# A minibinder for a Micromonosporaceae sigma-70 region 4 protein

The target is an RNA polymerase sigma factor 70 region 4 type 2 domain-containing protein from Micromonosporaceae.

Target sequence: MLDMPTRTATPTPAPPMELMLRSLPAPHRDVIIATYFGGRTTREAAELLGLAPATVTVRLYQAMHALSGMVATHRTDDAGLATAP

Starting binder: SKEEKLREYRRLSRRLKEVLREAGGSPSPEQRFEIYSLRFEIQGIANQLMRRVKRSDPELFEEFKREFLEFASLLFPEAREFFERFIEFIFA

Predicted structure:
Amino acid sequence: MLDMPTRTATPTPAPPMELMLRSLPAPHRDVIIATYFGGRTTREAAELLGLAPATVTVRLYQAMHALSGMVATHRTDDAGLATAP
Amino acid sequence: SKEEKLREYRRLSRRLKEVLREAGGSPSPEQRFEIYSLRFEIQGIANQLMRRVKRSDPELFEEFKREFLEFASLLFPEAREFFERFIEFIFA
């Protein structure tokens, strides 16, 4: 039985934007949709979602942080550990 | 209205510059929260305007994009390329 490397020969492409957004927890995704896609200020998004404006601010930060973590994971797979000299 | 939103965008941007100057390189937790709140509020107004100005005022569109990328790069420098694609995806 040959060991097939399942992930070593294929560079991990960046996931499609839609997949990354769907991977967010719903509260984070909701604020991204209400603000960036819906063209709303944080105050308008807060009113739409029934949240305090400060909560929208925190969730936007958390959503960006989560997205950045997804990218770092893929960048690490793509560049970091495979090239550890 | 568009003019009211742009006036508010500029007012908040001036406030943000003041807070950044006052904080210098070491903002307090309260100043940091105000900075983030202002950045997301400013971005919310830009979000309302970006599709409208993409064709009619491309310099303003690029300014909105640049401001977003500066903020995203400050917070998440290793994700700058992603956030460039993110903002372009949303306002394509």
């Amino acid at each position: 039985m040959l060991d097939m490397p399942t992930r070593t020969a294929t560079p991990t492409p960046a996931p499609p934007m839609e997949l990354m957004l769907r991977s967010l927890p719903a509260p984070h995704r909701d604020v991204i949709i209400a603000t960036y896609f819906g063209g709303r200020t944080t105050r308008e998004a807060a009113e739409l979602l029934g949240l305090a404006p400060a909560t929208v601010t925190v969730r936007l930060y958390q959503a960006m942080h989560a997205l950045s973590g997804m990218v770092a994971t893929h960048r690490t797979d793509d560049a970091g550990l495979a090239t550890a000299p | 209205s568009k003019e009211e939103k742009l006036r508010e965008y500029r007012r908040l941007s001036r406030r943000l510059k003041e807070v950044l100057r006052e904080a210098g390189g070491s903002p307090s937790p309260e100043q940091r929260f105000e900075i983030y709140s202002l950045r997301f509020e400013i971005q919310g107004i830009a979000n309302q305007l970006m599709r409208r100005v993409k064709r009619s005022d491309p310099e303003l569109f690029e300014e909105f994009k640049r401001e977003f990328l500066e903020f995203a790069s400050l917070l998440f420098p290793e994700a700058r390329e992603f956030f460039e694609r993110f903002i372009e995806f949303i306002f394509a």

Every structure described here, and every gain, loss or neutral effect, is computed rather than measured.

## The binder's helix 4 and the end of helix 2

The R85Q/F89R mutant is a keeper, predicted to bind far better than the starting binder. In helix 4, Arg85 only grazes the target, whereas Gln85 hydrogen-bonds to the backbone of target Pro15 and Met17. Phe89 rests against target Met17, Glu18 and Phe37; Arg89 keeps the methionine contact and pairs its positive charge with the glutamate. Either polar match may contribute, and both changes enter the working design.

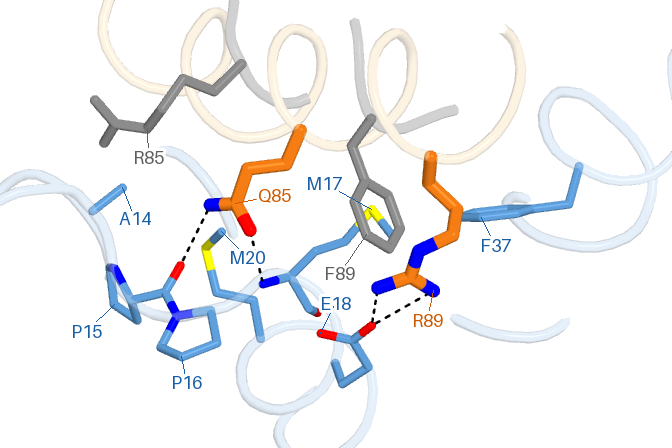
R85Q/F89R, with old side chains gray, new ones orange, and target residues including Pro15, Met17 and Glu18 blue. In every panel, a dashed line is a polar contact in that particular model; a bond that most other predictions lack is treated as absent in the text.

With the working design as the baseline, Q48H/R51S sharply lowers predicted affinity. In helix 2, Gln48 hydrogen-bonds to target Gly39 and Glu44, and Arg51 to the backbone of target Tyr36 and Phe37. Neither replacement keeps these bonds, probably because histidine is less adaptable and serine lacks the reach.

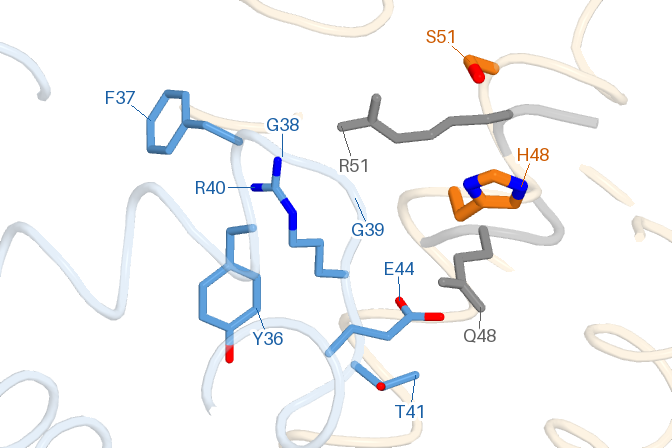
Q48H/R51S near target Tyr36, Phe37, Gly39 and Glu44.

## The binder's loop and the start of helix 4

With F76Q/E78I, the binder is expected to hold the target far less avidly. The loop's Phe76 lies against target Tyr61, Met64, His65 and Ser68, while glutamine merely brushes the serine. Binder Ile78 still meets target Val71 but cannot make the glutamate's hydrogen bond to Ser68. Lost packing and lost polar pairing may both matter.

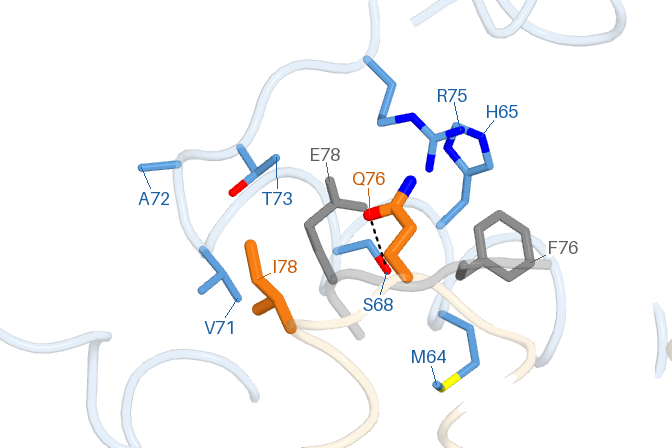
F76Q/E78I beside target Met64, His65, Ser68 and Val71.

The bottom line on E81Q/F82L/R89S is much poorer predicted binding. Helix 4 loses the salt bridges from Glu81 to target Arg75 and from Arg89 to target Glu18. Leu82 reaches target Met20 and Val71, a smaller patch than the phenylalanine covers. Removing the complementary charges is a plausible cause, though no change is isolated.

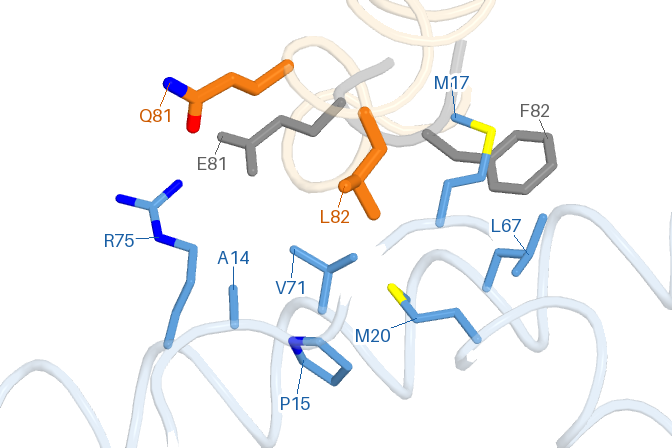
F82L and E81Q among target Ala14, Met20, Val71 and Arg75.

## The binder's helix 2 and its neighbors

The R10V/R51F mutant seems to hurt modelled binding badly. Position 10, in helix 1, has no lasting target contact in either form. Suspicion therefore falls on Phe51, whose ring cannot donate the arginine's hydrogen bonds to the backbone of target Tyr36 and Phe37.

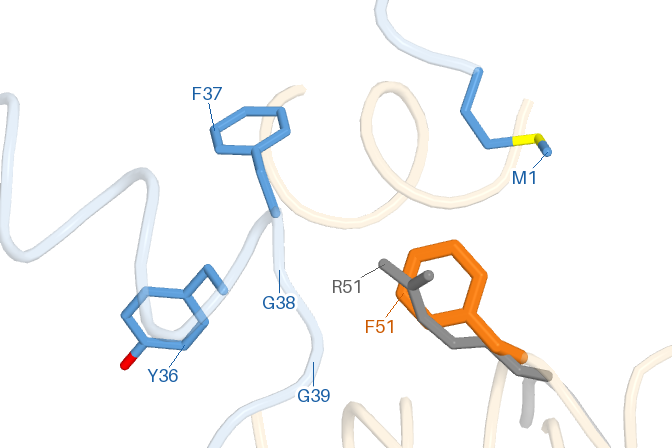
R51F beside target Tyr36, Phe37 and Gly39.

Relative to the working design, E41Q/F68I is predicted to disfavor complex formation strongly. Glu41 in helix 2 has only a faint contact with target Thr42, which glutamine loses. In helix 3, Phe68 leans on target Tyr36, which isoleucine scarcely reaches. Binder Phe33 and Tyr36 also lose their packing, suggesting a wider disturbance of helix 2.

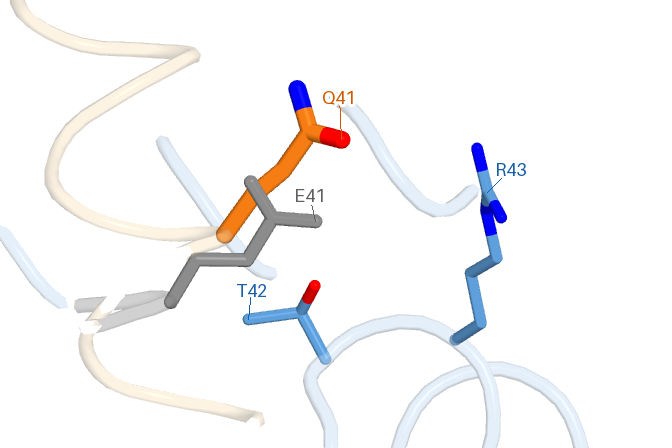
E41Q near target Thr42 and Arg43.

The R51W/F68S/Q85V mutant is one to drop, with far worse computed binding. None of the new side chains engages the target consistently. The backbone hydrogen bonds made by binder Arg51 and Gln85 vanish, as does the ring contact between binder Phe68 and target Tyr36, so the damage is probably spread across helices 2, 3 and 4.

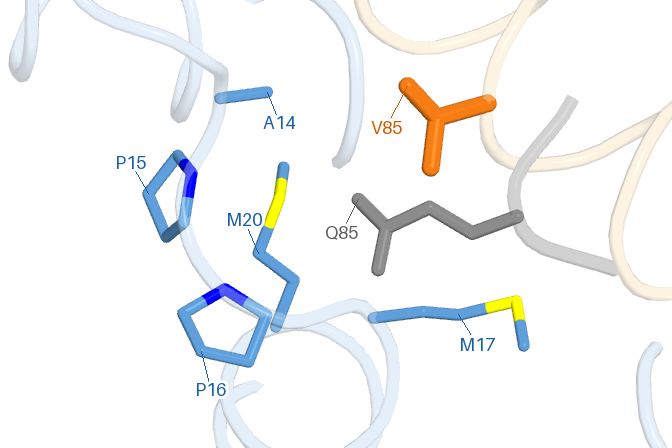
Q85V beside target Pro15, Pro16 and Met17.

Against the working design, Y36F/R51F/Q85R greatly lowers predicted affinity. It removes the hydroxyl from binder Tyr36, which sits against target Tyr61, and again replaces the binder's hydrogen-bonding Arg51 and Gln85. The mutant cannot be placed reliably on the target, so its contacts are unknown.

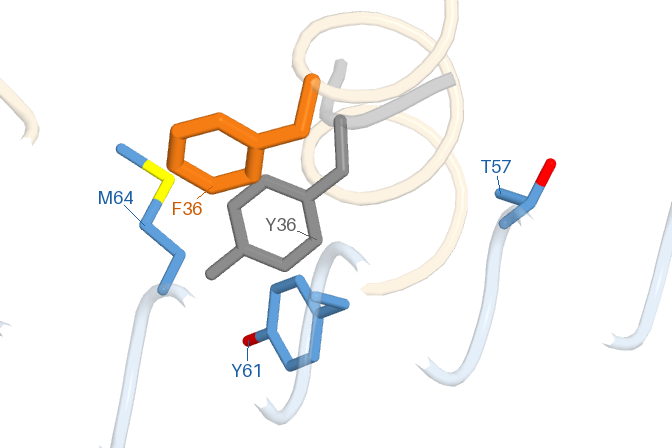
The binder's Y36F change with target Thr57, Tyr61 and Met64.

With Q43Y/R51S, the binder is predicted to bind far less avidly. Gln43 and Arg51 both hydrogen-bond to target Tyr36 from helix 2. A bulky tyrosine and a short serine may suit that arrangement poorly, but the modelled complex is too uncertain to show how.

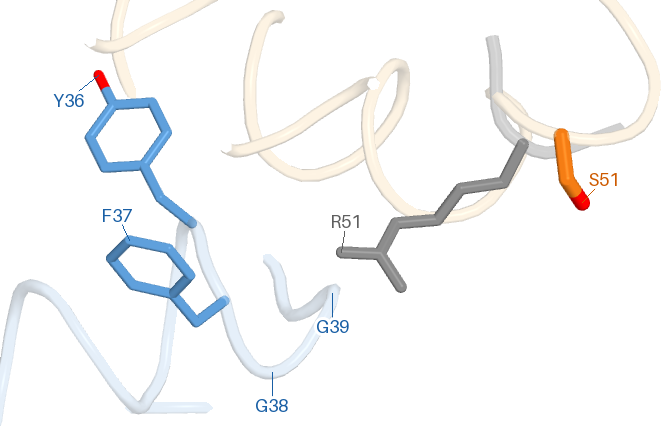
R51S next to target Tyr36, Phe37, Gly38 and Gly39.

The verdict on F40A/E81D is poorer predicted binding. Phe40 in helix 2 covers target Thr57, Leu60, Tyr61 and Met64, a largely nonpolar patch that alanine is too small to fill. Binder Asp81 keeps the glutamate's charge yet loses its links to target Ala14 and Arg75, suggesting that length matters too.

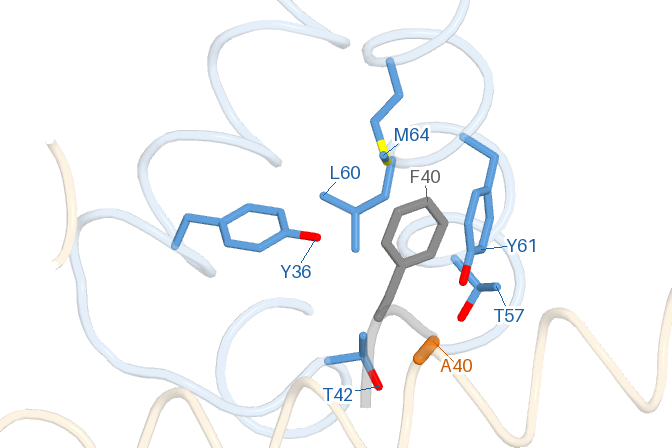
F40A among target Thr57, Leu60, Tyr61 and Met64.

The F33E/G44R/Q85E mutant appears to harm computed binding severely. Charges replace binder Phe33, which rests on target Ala54 and Thr57, and binder Gly44, which lies close to target Arg40. Binder Gln85 also loses its amide donor. Crowding and repulsion are possible, but no dependable structure supports a specific explanation.

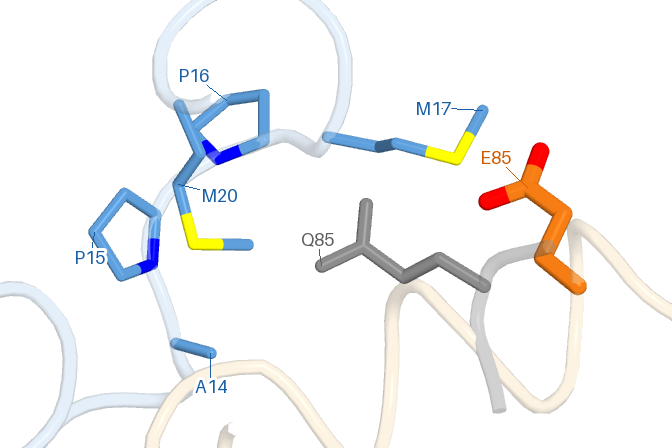
Q85E near target Pro15 and Met17, with the mutant laid onto the earlier design's pose.

Compared with the working design, Q43H/F86N makes the complex much less favorable in the prediction. Binder Gln43 and Phe86 converge on target Tyr36 from helices 2 and 4, and the phenylalanine also meets target Phe37. Small, polar asparagine probably covers these rings poorly, although the mutant's placement is unresolved.

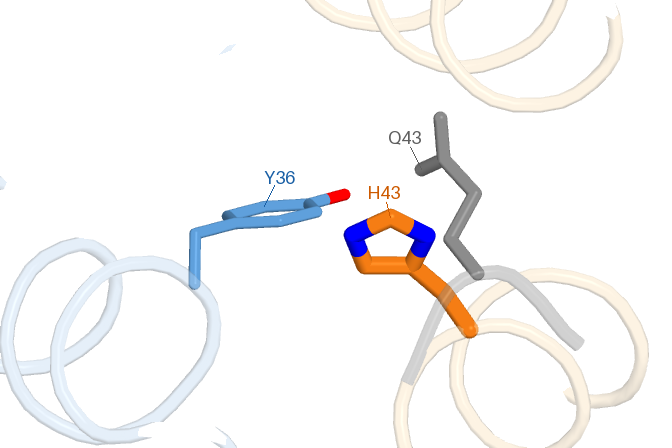
Q43H beside target Tyr36, with the mutant laid onto the earlier design's pose.

## The binder's loop opposite target Ser68

The R51N/F76Y mutant is set aside, as it is predicted to bind far worse. Binder Asn51 falls short of the backbone that arginine reaches. In the loop, Tyr76 retains contact with target Met64, His65 and Ser68 but loses Tyr61. The result fits the other Arg51 replacements, so tyrosine alone cannot be blamed.

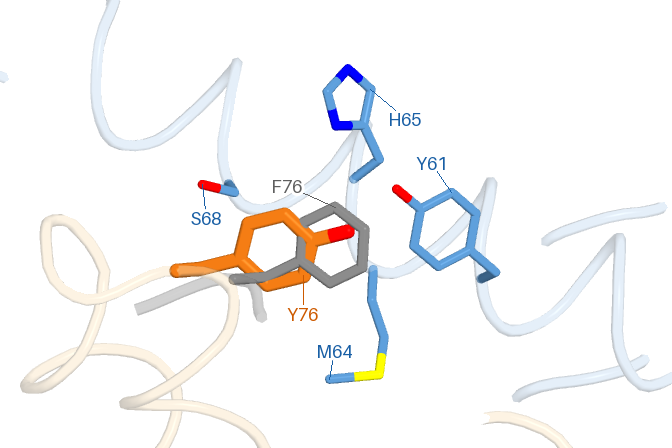
F76Y with target Tyr61, Met64, His65 and Ser68.

With the working design as the baseline, K17R/F76R raises predicted affinity. Position 17 in helix 1 has no stable target contact before or after. Arg76 keeps target Ser68 but exchanges the phenylalanine's other partners for target Thr76, Asp78 and Ala79, hydrogen-bonding to the threonine's backbone. This alternative foothold for a long polar side chain may offset the loss of hydrogen bonds from binder Arg51 and Glu78. Both changes are carried forward.

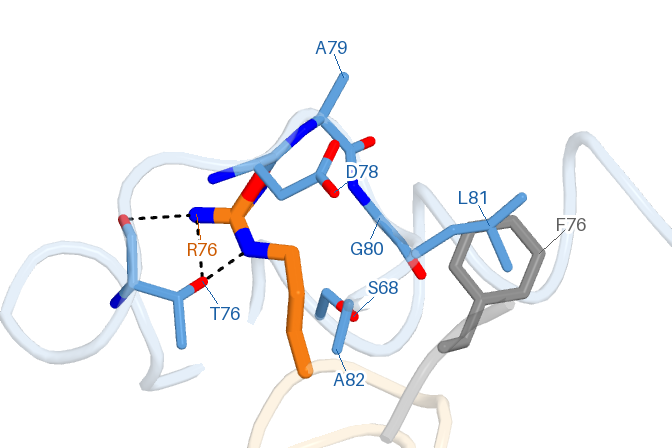
F76R near target Ser68, Thr76 and Asp78, with the old binder laid onto the new pose.

With R39F/R76F/A79L, the binder is expected to bind more avidly still. The restored Phe76 returns to target Tyr61 and Met64, and Leu79 extends the alanine's contact with target Ser68 to Met64 and Leu67. In helix 2, Phe39 skims target Tyr36, where arginine has no regular partner. The binder shifts, and its Arg51 regains the backbone hydrogen bonds. Fuller nonpolar packing by the loop may explain the gain, and all three changes join the working design.

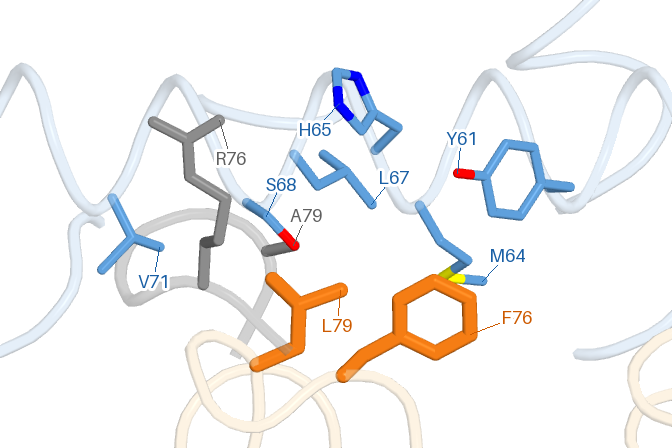
R76F/A79L with target Tyr61, Met64 and Leu67, the old binder laid onto the new pose.

The bottom line on E78H/F82S is essentially unchanged predicted binding. Binder His78 gives up a salt bridge to target Arg75 and adds contact with Ala72. Binder Ser82 loses the ring's packing against target Met17, Met20, Leu21 and Leu67. The contacts do not explain why this costs so little, and the working design stays as it is.

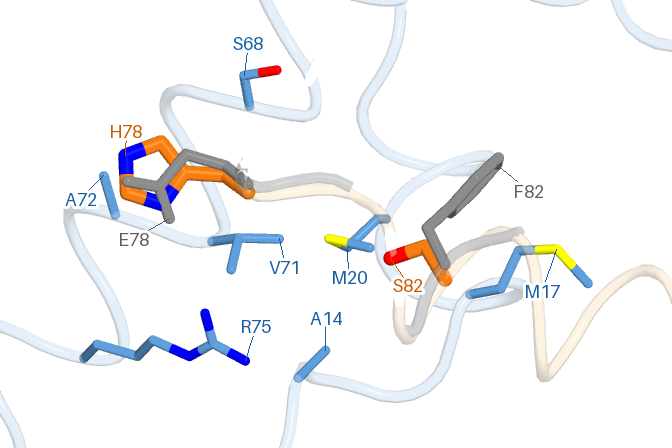
E78H/F82S among target Met17, Met20, Ala72 and Arg75.

The Q43I/L79A mutant seems to hurt predicted binding greatly. Ile43 in helix 2 still touches target Tyr36 but cannot hydrogen-bond to it as glutamine does, and the loop's Ala79 no longer reaches target Met64 or Leu67. Either loss could be responsible, and neither change is kept.

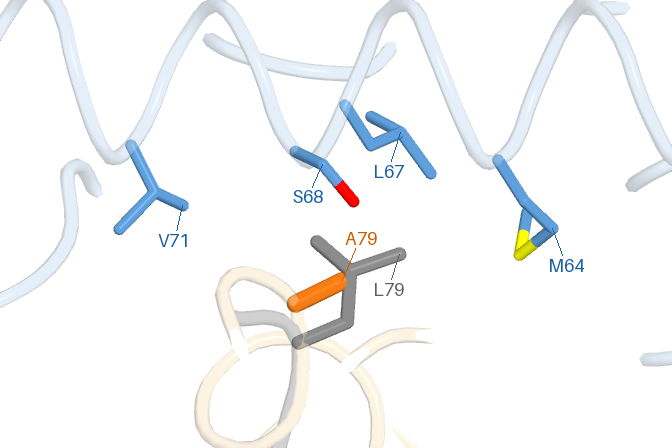
L79A beside target Met64, Leu67 and Ser68.

## The interface as a whole

The best design carries K17R/R39F/A79L/R85Q/F89R. It is predicted to bind far better than the starting binder, and its interface is modelled with confidence.

Final binder: SKEEKLREYRRLSRRLREVLREAGGSPSPEQRFEIYSLFFEIQGIANQLMRRVKRSDPELFEEFKREFLEFASLLFPELREFFEQFIERIFA

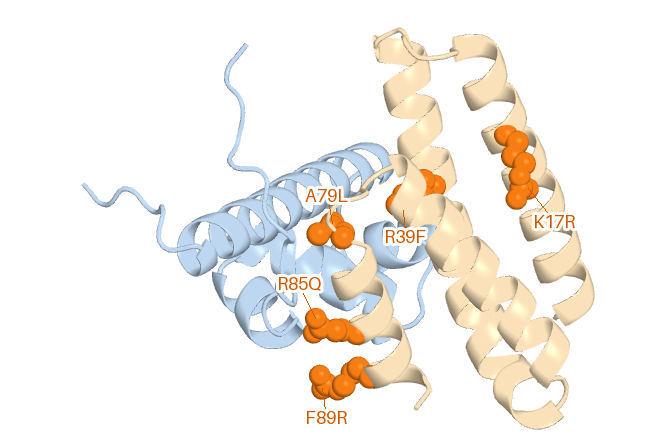
The final complex, with the target pale blue, the binder pale orange and side chains that differ from the start as orange spheres.

The predictions favor substantial nonpolar side chains around target Met64, supplied by binder Phe40, Phe76, Leu79 and Phe83, and aromatic rings against target Tyr36, including binder Phe68 and Phe86. Around this core they favor polar groups with enough reach: binder Gln43 for target Tyr36, and binder Gln48, Arg51 and Gln85 for exposed target backbone. Binder Glu81 and Arg89 complement the charges of target Arg75 and Glu18.

Two ring positions appear adaptable: binder position 76 accepts arginine with different partners, and position 82 tolerates serine alongside His78. Otherwise, the predictions argue against shrinking core side chains, shortening salt-bridge partners, or replacing hydrogen-bond donors with short or nonpolar residues, most consistently at binder Arg51. Because every mutant combines changes, each single-position preference remains an inference.